Researcher: The target is a nuclease, or possibly one domain of it: MVKVAGIDLAGKEKNPTGICILGDKIELFTLYKNDDIIECISDASPQLVAIDAPLMEGEIRVRDVDMELKKYGAMPPTMKSMRELCLRGIDIVKKIPFPVIEVFPTASAKIMGFYEKDYKKMANLLGIKPKNEHEMDAYIAALTGRLYLKGKAIEIGKKEKVVIPLKSARIY

The starting binder is a nanobody: EVQLVESGGGLVQAGGSLRLSCAASGSISSIKAMGWYRQAPGKQRVVVASIIDDGSTIYSNSVKGRFTISRDNAKNTVYLQMNSLKPEDTAVYYCWLWRFVSGNYWGQGTQVTVSS

Backbone model:
């Protein structure tokens, strides 16, 4: 089975980051330091990394794709907390020697039809045991990456691309 | 928009060497990473070696000490020197590159066959 890594990145190392290694089995981690995150991904050697963080070159700005994600609850990258997340995400992905896509787990869950505000309800429905919402979102990121590799997800946006599931990938 | 052309594959006896090349052309600004993946028959595609724009490299454990990745920025070409080849190195080798933010690109693959 193809191995995919999902990352629900926190803006600061003090806050928990969710990691999912999705292959023949599902592995969930809560990590903090950039070096630990990069090491975890490198040790897994995934075919694809799906990250929940806005990625862009140059000045932090509102991207064309951010307007499309707004209907799913995305916050603009120019908000202070999102700016920190963006800068951190760029630093991490520049050190990851694997293919990378940007994802938005909330949009993925809504499109696939299992979104719940309470992550524990989603976890029960999907049959997984995340320790926290960040591991839940990392799993959804990894699922989105798996769909992408199977041709069941699409890139949206012009310059910067975000991957979302096709409606045909709806399971609920 | 980005084309990757691999060369250098072929048939070689165990213990021998091959050098793979992959030239990138087209819309090749902002290349962040280049590398080599391989897929043996009935197996998943896995990383062999990668090199990022600061020159840092990684190797899978199965090839450390035997394979060397290098990059010629002037030619937008990545190389994989494969020494001490073993039958288990038999696979299709795919060149890969990542243009930061805009996409991941894959070559068509080149067959490497290592006979006993």
């Amino acid at each position: 089975m193809v191995k995919v890594a999902g990352i629900d990145l926190a803006g600061k190392e003090k806050n928990p980051t969710g990691i999912c290694i999705l292959g023949d089995k599902i592995e969930l981690f809560t990590l903090y330091k950039n070096d630990d995150i990069i090491e975890c991904i490198s040790d897994a050697s995934p075919q694809l990394v799906a990250i929940d963080a806005p990625l862009m070159e140059g000045e932090i700005r509102v991207r064309d794709v951010d307007m499309e994600l707004k209907k799913y609850g995305a916050m603009p990258p120019t908000m202070k907390s999102m700016r920190e997340l963006c800068l951190r995400g760029i630093d991490i992905v520049k050190k990851i020697p694997f293919p990378v896509i940007e994802v938005f787990p909330t949009a993925s869950a809504k499109i696939m039809g299992f979104y719940e505000k309470d992550y524990k309800k989603m976890a029960n429905l999907l049959g997984i045991k995340p320790k926290n919402e960040h591991e839940m979102d990392a799993y959804i990121a990894a699922l989105t990456g798996r769909l992408y590799l199977k041709g069941k997800a699409i890139e949206i946006g012009k310059k910067e691309k975000v991957v979302i599931p096709l409606k045909s990938a709806r399971i609920y | 928009e980005v084309q990757l052309v691999e060369s250098g594959g072929g048939l070689v006896q165990a213990g021998g060497s091959l050098r793979l090349s992959c030239a990138a052309s087209g819309s090749i600004s902002s290349i962040k990473a280049m590398g080599w993946y391989r897929q043996a028959p009935g197996k998943q595609r896995v990383v062999v070696a990668s090199i990022i724009d600061d020159g840092s490299t990684i190797y899978s454990n199965s090839v450390k000490g035997r394979f060397t990745i290098s990059r010629d920025n002037a030619k937008n070409t990545v190389y994989l020197q494969m020494n001490s080849l073993k039958p288990e190195d038999t696979a299709v080798y795919y060149c890969w590159l990542w243009r930061f933010v805009s996409g991941n690109y894959w070559g068509q693959g080149t067959q490497v066959t290592v006979s006993s």

How does it sit on the target?

Modeller: It has no reliably predicted placement. All structures here, and all verdicts on whether binding rises, falls or holds, are computed rather than measured. Numbering is sequential along each chain, and the template is the best design so far.

Researcher: What does V101P do in the binder's CDR3?

Modeller: Val101 has no dependable contacts to lose. Predicted binding is improved, and this mutant becomes the template. Pro101 rests against target Leu55 and Met56. Proline restricts the backbone, so it may hold CDR3 in a shape that fits.

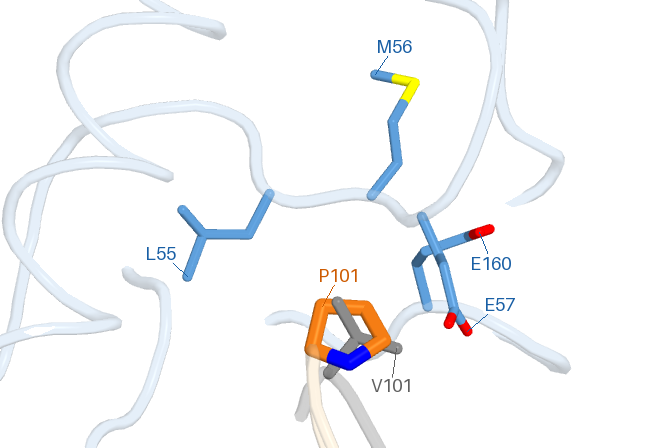
V101P near target Leu55 and Met56, with the old side chain gray, the new one orange and target residues blue. These views use one predicted model apiece and draw its polar contacts as dashes; the discussion ignores those that don't recur across predictions.

Researcher: And P101Y with S102Y?

Modeller: Pro101 has that nonpolar contact, while Ser102 lies against target Lys161 and hydrogen-bonds to its backbone. The pair greatly reduces predicted binding. No clear pose remains, perhaps because the tyrosines crowd the site or the loop loses its stiffness.

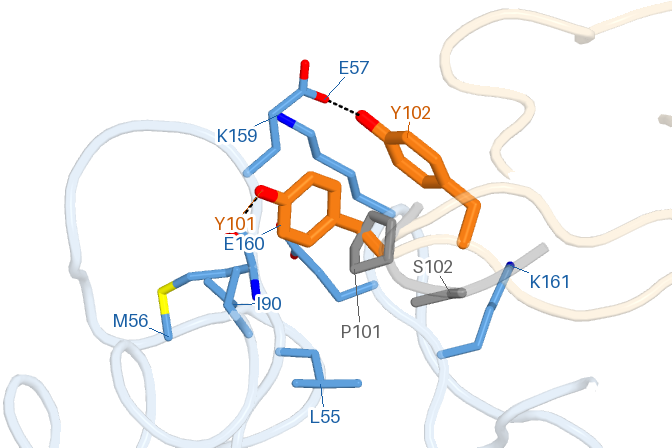
P101Y and S102Y near target Leu55, Met56 and Lys161.

Researcher: What about S30I, I58L and S102G?

Modeller: Ser30 in CDR1 hydrogen-bonds to target Glu57, Ile58 in CDR2 touches target Pro97, and Ser102 meets target Lys161. Predicted binding is reduced, and the placement becomes uncertain. Removing the serine hydroxyls could matter, but no single mutation can be blamed.

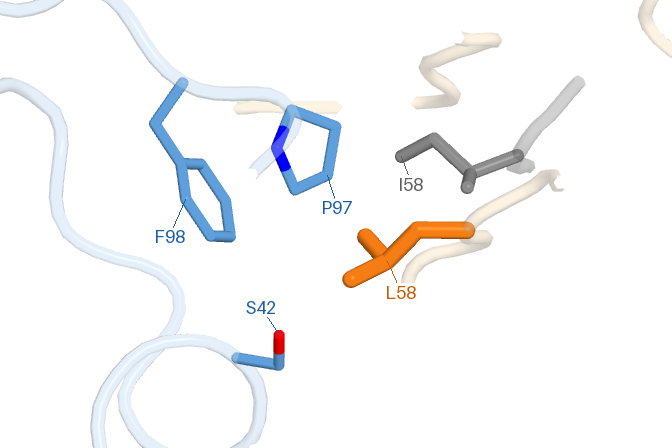
I58L beside target Pro97 and Phe98.

Researcher: How do W98L and N104L fare in CDR3?

Modeller: Trp98 leans on target Val93 and Val100. Asn104 touches target Pro99 and hydrogen-bonds to the backbone of target Val100. Predicted binding is sharply reduced, with no settled pose. Leucine can supply neither tryptophan's broad surface nor asparagine's polar amide, which may explain it.

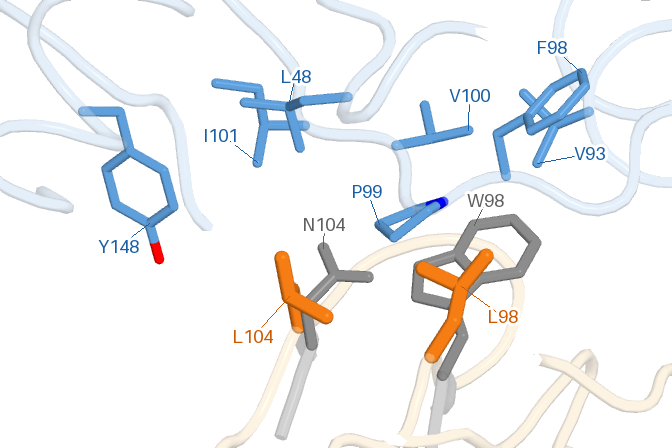
W98L and N104L near target Val93, Pro99 and Val100.

Researcher: Suppose the mutations are W98F, S102D and N104M?

Modeller: These replace the same Trp98 and Asn104, plus the serine at target Lys161. Again predicted binding is greatly reduced and the pose is unresolved. Keeping an aromatic ring at 98 is not enough in this combination, possibly because methionine also lacks asparagine's amide.

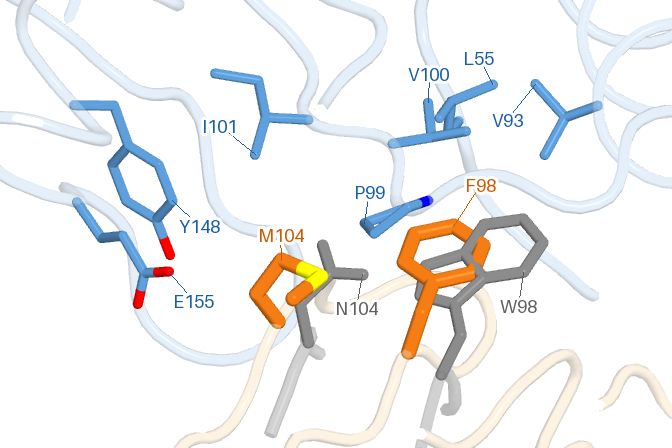
W98F and N104M near target Val93, Pro99 and Val100.

Researcher: What does S102T do alone?

Modeller: It keeps a hydroxyl where Ser102 bonds to the backbone of target Lys161, and adds a methyl group. Predicted binding is reduced. The nanobody has no definite position, suggesting that a branched side chain fits poorly in this template's loop.

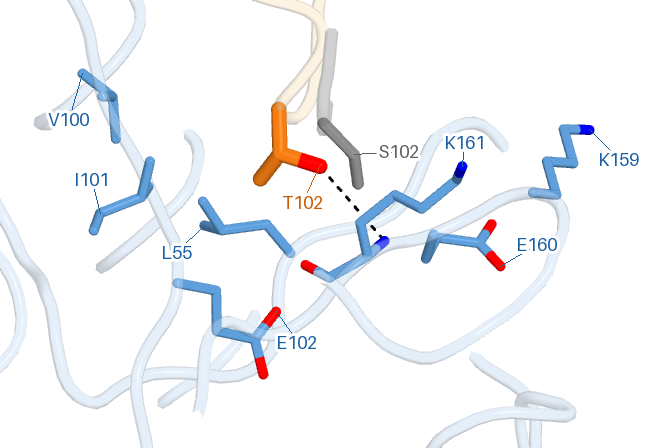
S102T near target Glu160 and Lys161.

Researcher: And W98L alone?

Modeller: It shrinks the side chain lying on target Val93 and Val100, and predicted binding is reduced. Leu98 only grazes target Phe98 and Val100. Binder Phe100 also loses target Met56, and Ser102 loses target Lys161, so the larger residue probably helps position the loop.

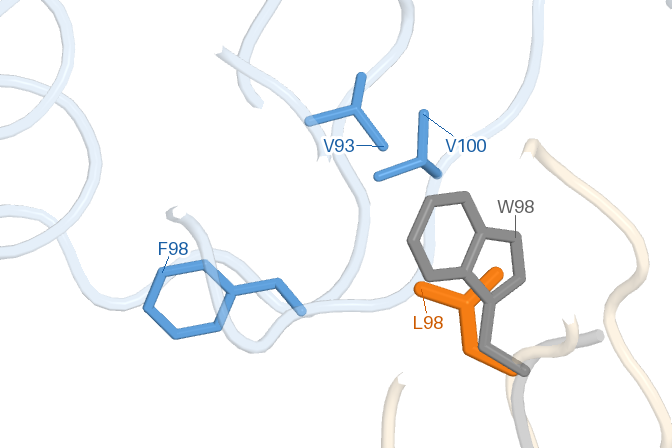
W98L beside target Val93, Phe98 and Val100.

Researcher: What comes of I31V, F100L and S102T?

Modeller: Ile31 in CDR1 makes no consistent contact. Phe100 in CDR3 spans target Met56, Glu57, Ile90, Val93 and Lys94, and Ser102 meets target Lys161. This mutant has much reduced predicted binding and no trustworthy pose. S102T is unfavorable alone in this template, but the others' shares are unknown.

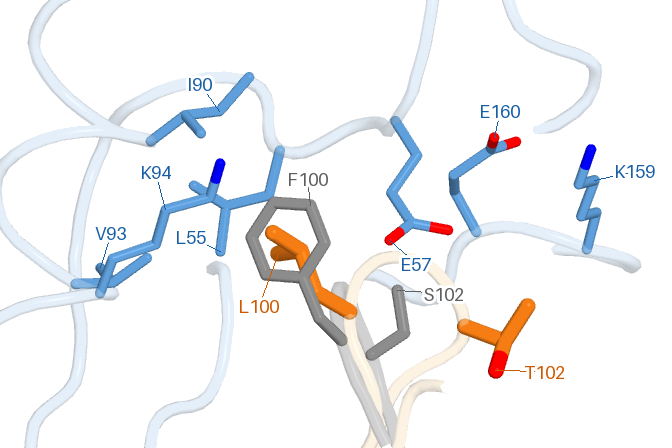
F100L and S102T near target Ile90, Val93 and Glu160.

Researcher: How about I58F with F100L?

Modeller: Ile58 touches target Pro97, and Phe100 covers the patch just described. Predicted binding is greatly improved, making this the template. Phe58 reaches target Phe98 as well as Pro97, while Leu100 merely brushes its neighbors and Pro101 loses target Leu55. An aromatic ring plausibly suits that proline and phenylalanine surface, though neither mutation is isolated.

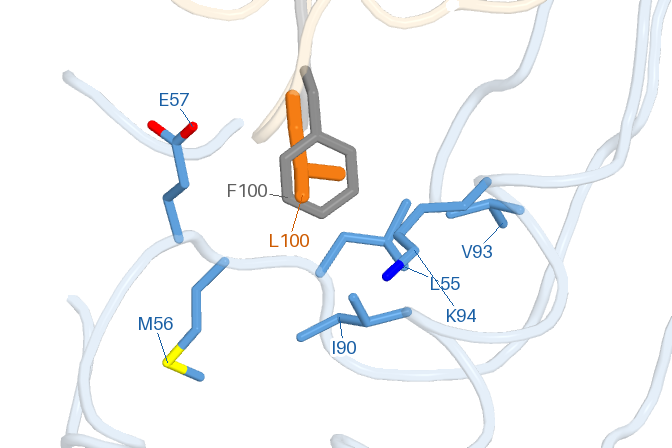
F100L near target Met56, Ile90 and Val93.

Researcher: What happens with S50D, L100R and S102A?

Modeller: Ser50 in CDR2 sits against target Pro97 and hydrogen-bonds to its backbone. Leu100 lightly touches a mostly nonpolar patch, and Ser102 bonds to target Lys161. Predicted binding is heavily reduced, leaving no convincing pose. Aspartate normally cannot donate a hydrogen bond to a backbone carbonyl, and arginine may be awkward near target Lys94.

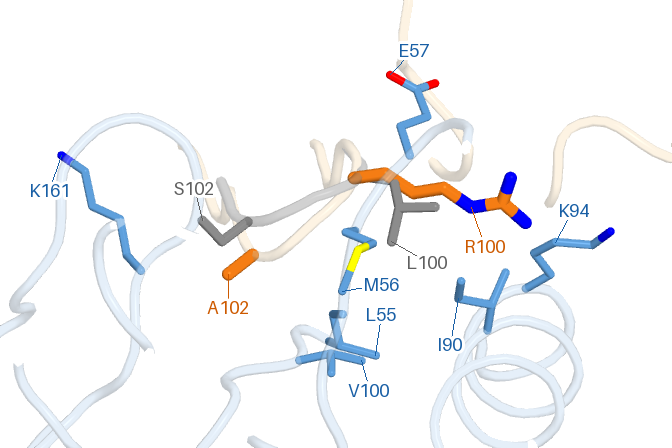
L100R and S102A, overlaid on the template's pose, near target Lys94 and Lys161.

Researcher: And L100P?

Modeller: Leu100 skims target Leu55, Met56, Glu57, Ile90 and Val93. Proline there greatly reduces predicted binding. It contacts only target Glu57, and although Pro101 regains target Leu55, Ser30 loses its hydrogen bond to target Glu57. Consecutive prolines may bend the loop unfavorably.

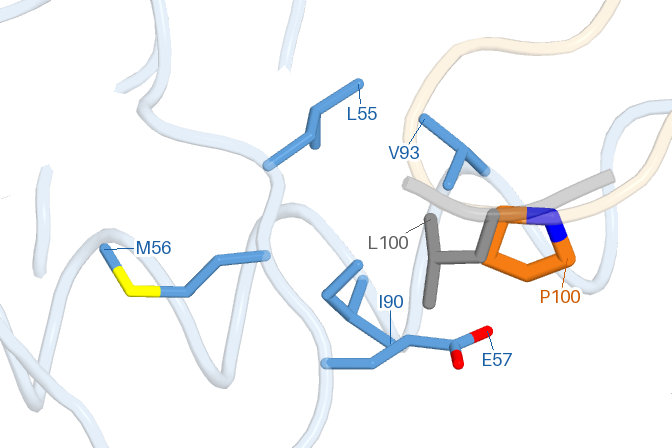
L100P near target Leu55, Met56 and Glu57.

Researcher: What of F58I, W96M and N104D?

Modeller: Phe58 and CDR3's Trp96 share target Pro97 and Phe98. Trp96 and Asn104 touch target Pro99, and Asn104 bonds to the backbone of target Val100. Predicted binding is strongly reduced, and the pose becomes indeterminate. The likely costs are the lost aromatic rings and amide donor, in unknown proportions.

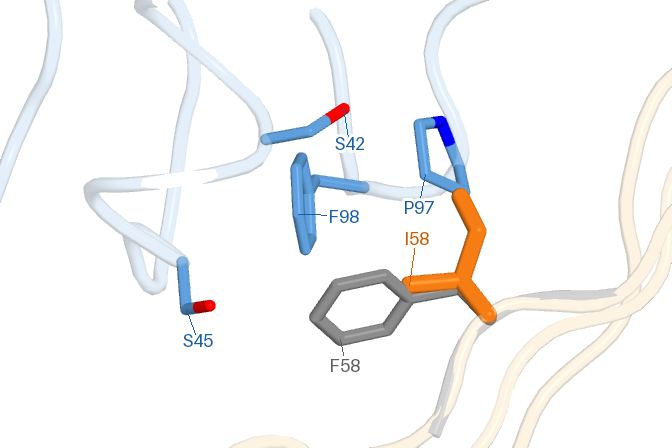
F58I, overlaid on the template's pose, beside target Pro97 and Phe98.

Researcher: What does F58Y do?

Modeller: It adds a hydroxyl to the ring on target Pro97 and Phe98. Predicted binding is essentially unchanged, so Phe58 stays. Tyr58 keeps that packing and hydrogen-bonds to target Ser45. Binder Tyr37 gains a bond to the backbone of target Pro46, while Pro101 loses target Met56. The ring seems to matter more than the hydroxyl.

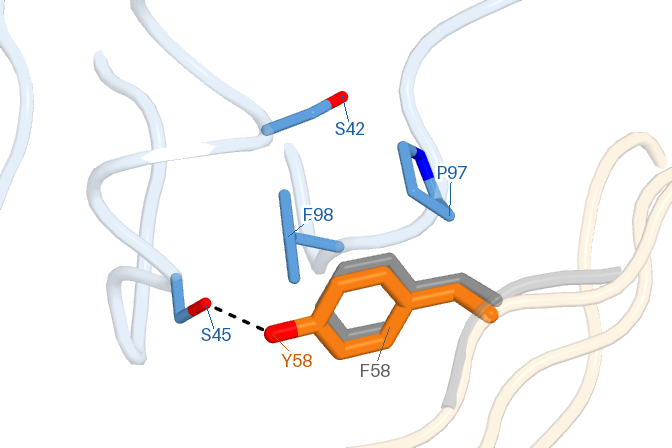
F58Y near target Ser45, Pro97 and Phe98.

Researcher: And I52L in CDR2?

Modeller: Ile52 lies against target Lys95 and Pro97. With leucine, predicted binding is improved, and the mutation enters the template. Leu52 touches the same residues, and framework Tyr37 gains a hydrogen bond to the backbone of target Pro46. Different branching may ease the fit, but the contacts don't clearly explain the gain.

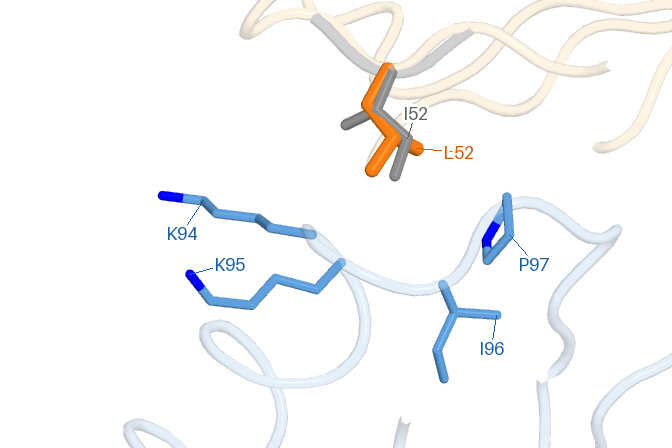
I52L beside target Lys95 and Pro97.

Researcher: What about K32N, W98R and S102T?

Modeller: Lys32 in CDR1 sits near the like charge of target Lys94. Trp98 contacts target Val93 and Val100, bonding to the latter's backbone, and Ser102 still meets target Lys161. Together the mutations improve predicted binding, and all are carried forward.

Asn32 touches target Lys94 and hydrogen-bonds to its backbone. Arg98 rests on target Val93 and bonds to the backbones of target Val93, Ile96 and Phe98. Thr102 shifts onto target Val100 and Ile101. Leu100 and Pro101 gain packing, while Tyr37 and Phe58 lose some contacts.

Relieved repulsion and arginine's reach to carbonyls at the helix end are plausible reasons, though none is isolated. S102T, unfavorable alone earlier, may depend on its surroundings or be outweighed here.

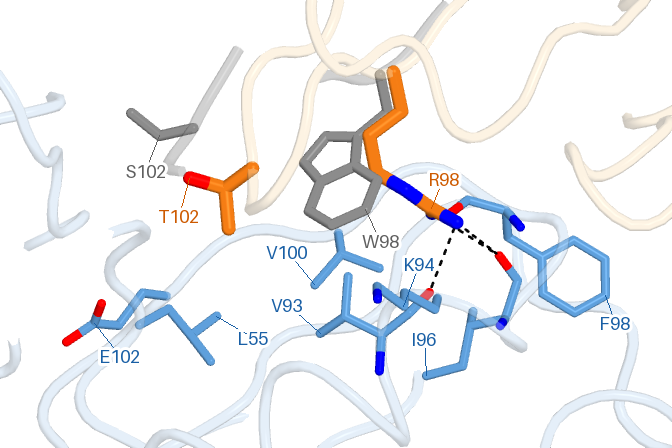
W98R and S102T near target Val93, Ile96, Phe98 and Val100.

Researcher: How does L52F fare?

Modeller: Leu52 contacts target Lys95 and Pro97. The larger side chain leaves predicted binding about unchanged, so leucine stays. Phe52 additionally reaches target Lys94 and Ile96, and framework Gln44 touches target Met1. More contact evidently need not mean a better fit.

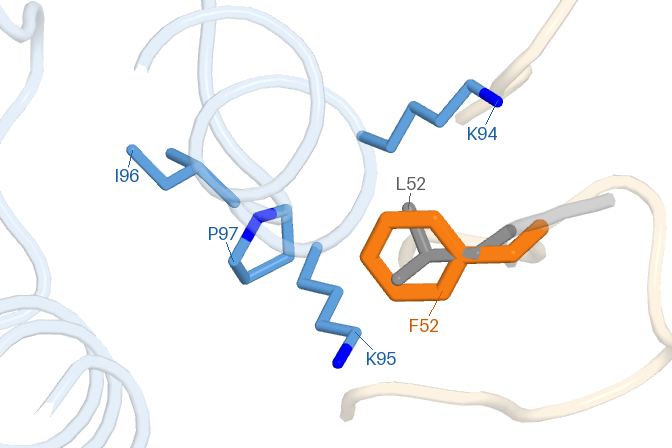
L52F near target Lys94, Lys95, Ile96 and Pro97.

Researcher: Which design is best overall?

Modeller: The one carrying K32N, I52L, I58F, W98R, F100L, V101P and S102T: EVQLVESGGGLVQAGGSLRLSCAASGSISSINAMGWYRQAPGKQRVVVASILDDGSTFYSNSVKGRFTISRDNAKNTVYLQMNSLKPEDTAVYYCWLRRLPTGNYWGQGTQVTVSS

Its predicted binding is greatly improved over the start, and its interface is confidently modelled.

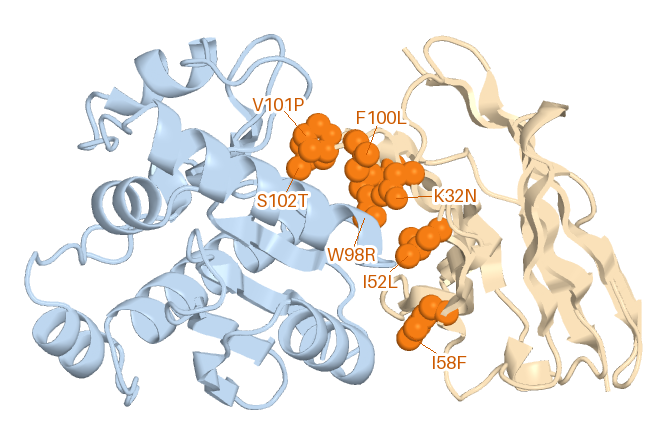
The final complex, with the target pale blue, the binder pale orange and side chains that differ from the start as orange spheres.

Researcher: What does this target want from a binder?

Modeller: The predictions favor nonpolar cover for target Pro97, Phe98 and Pro99. That comes from binder Trp96, phenylalanine or tyrosine at 58, and leucine or phenylalanine at 52, supported by framework Tyr37, Val47 and Trp106.

They also favor hydrogen-bond donors facing the target's backbone, as binder Asn32, Ser50, Arg98 and Asn104 provide, with Ser30 bonding to target Glu57. Binder Leu100 and Pro101 suit the surface around target Leu55, Ile90 and Lys94, while the choice of serine or threonine at 102 appears to depend on context.

They argue against leucine at 98 and proline at 100. Less certainly, since the evidence comes from combined mutations, they disfavor lysine at 32, tyrosines at 101 and 102, and giving up the donors at 50 and 104.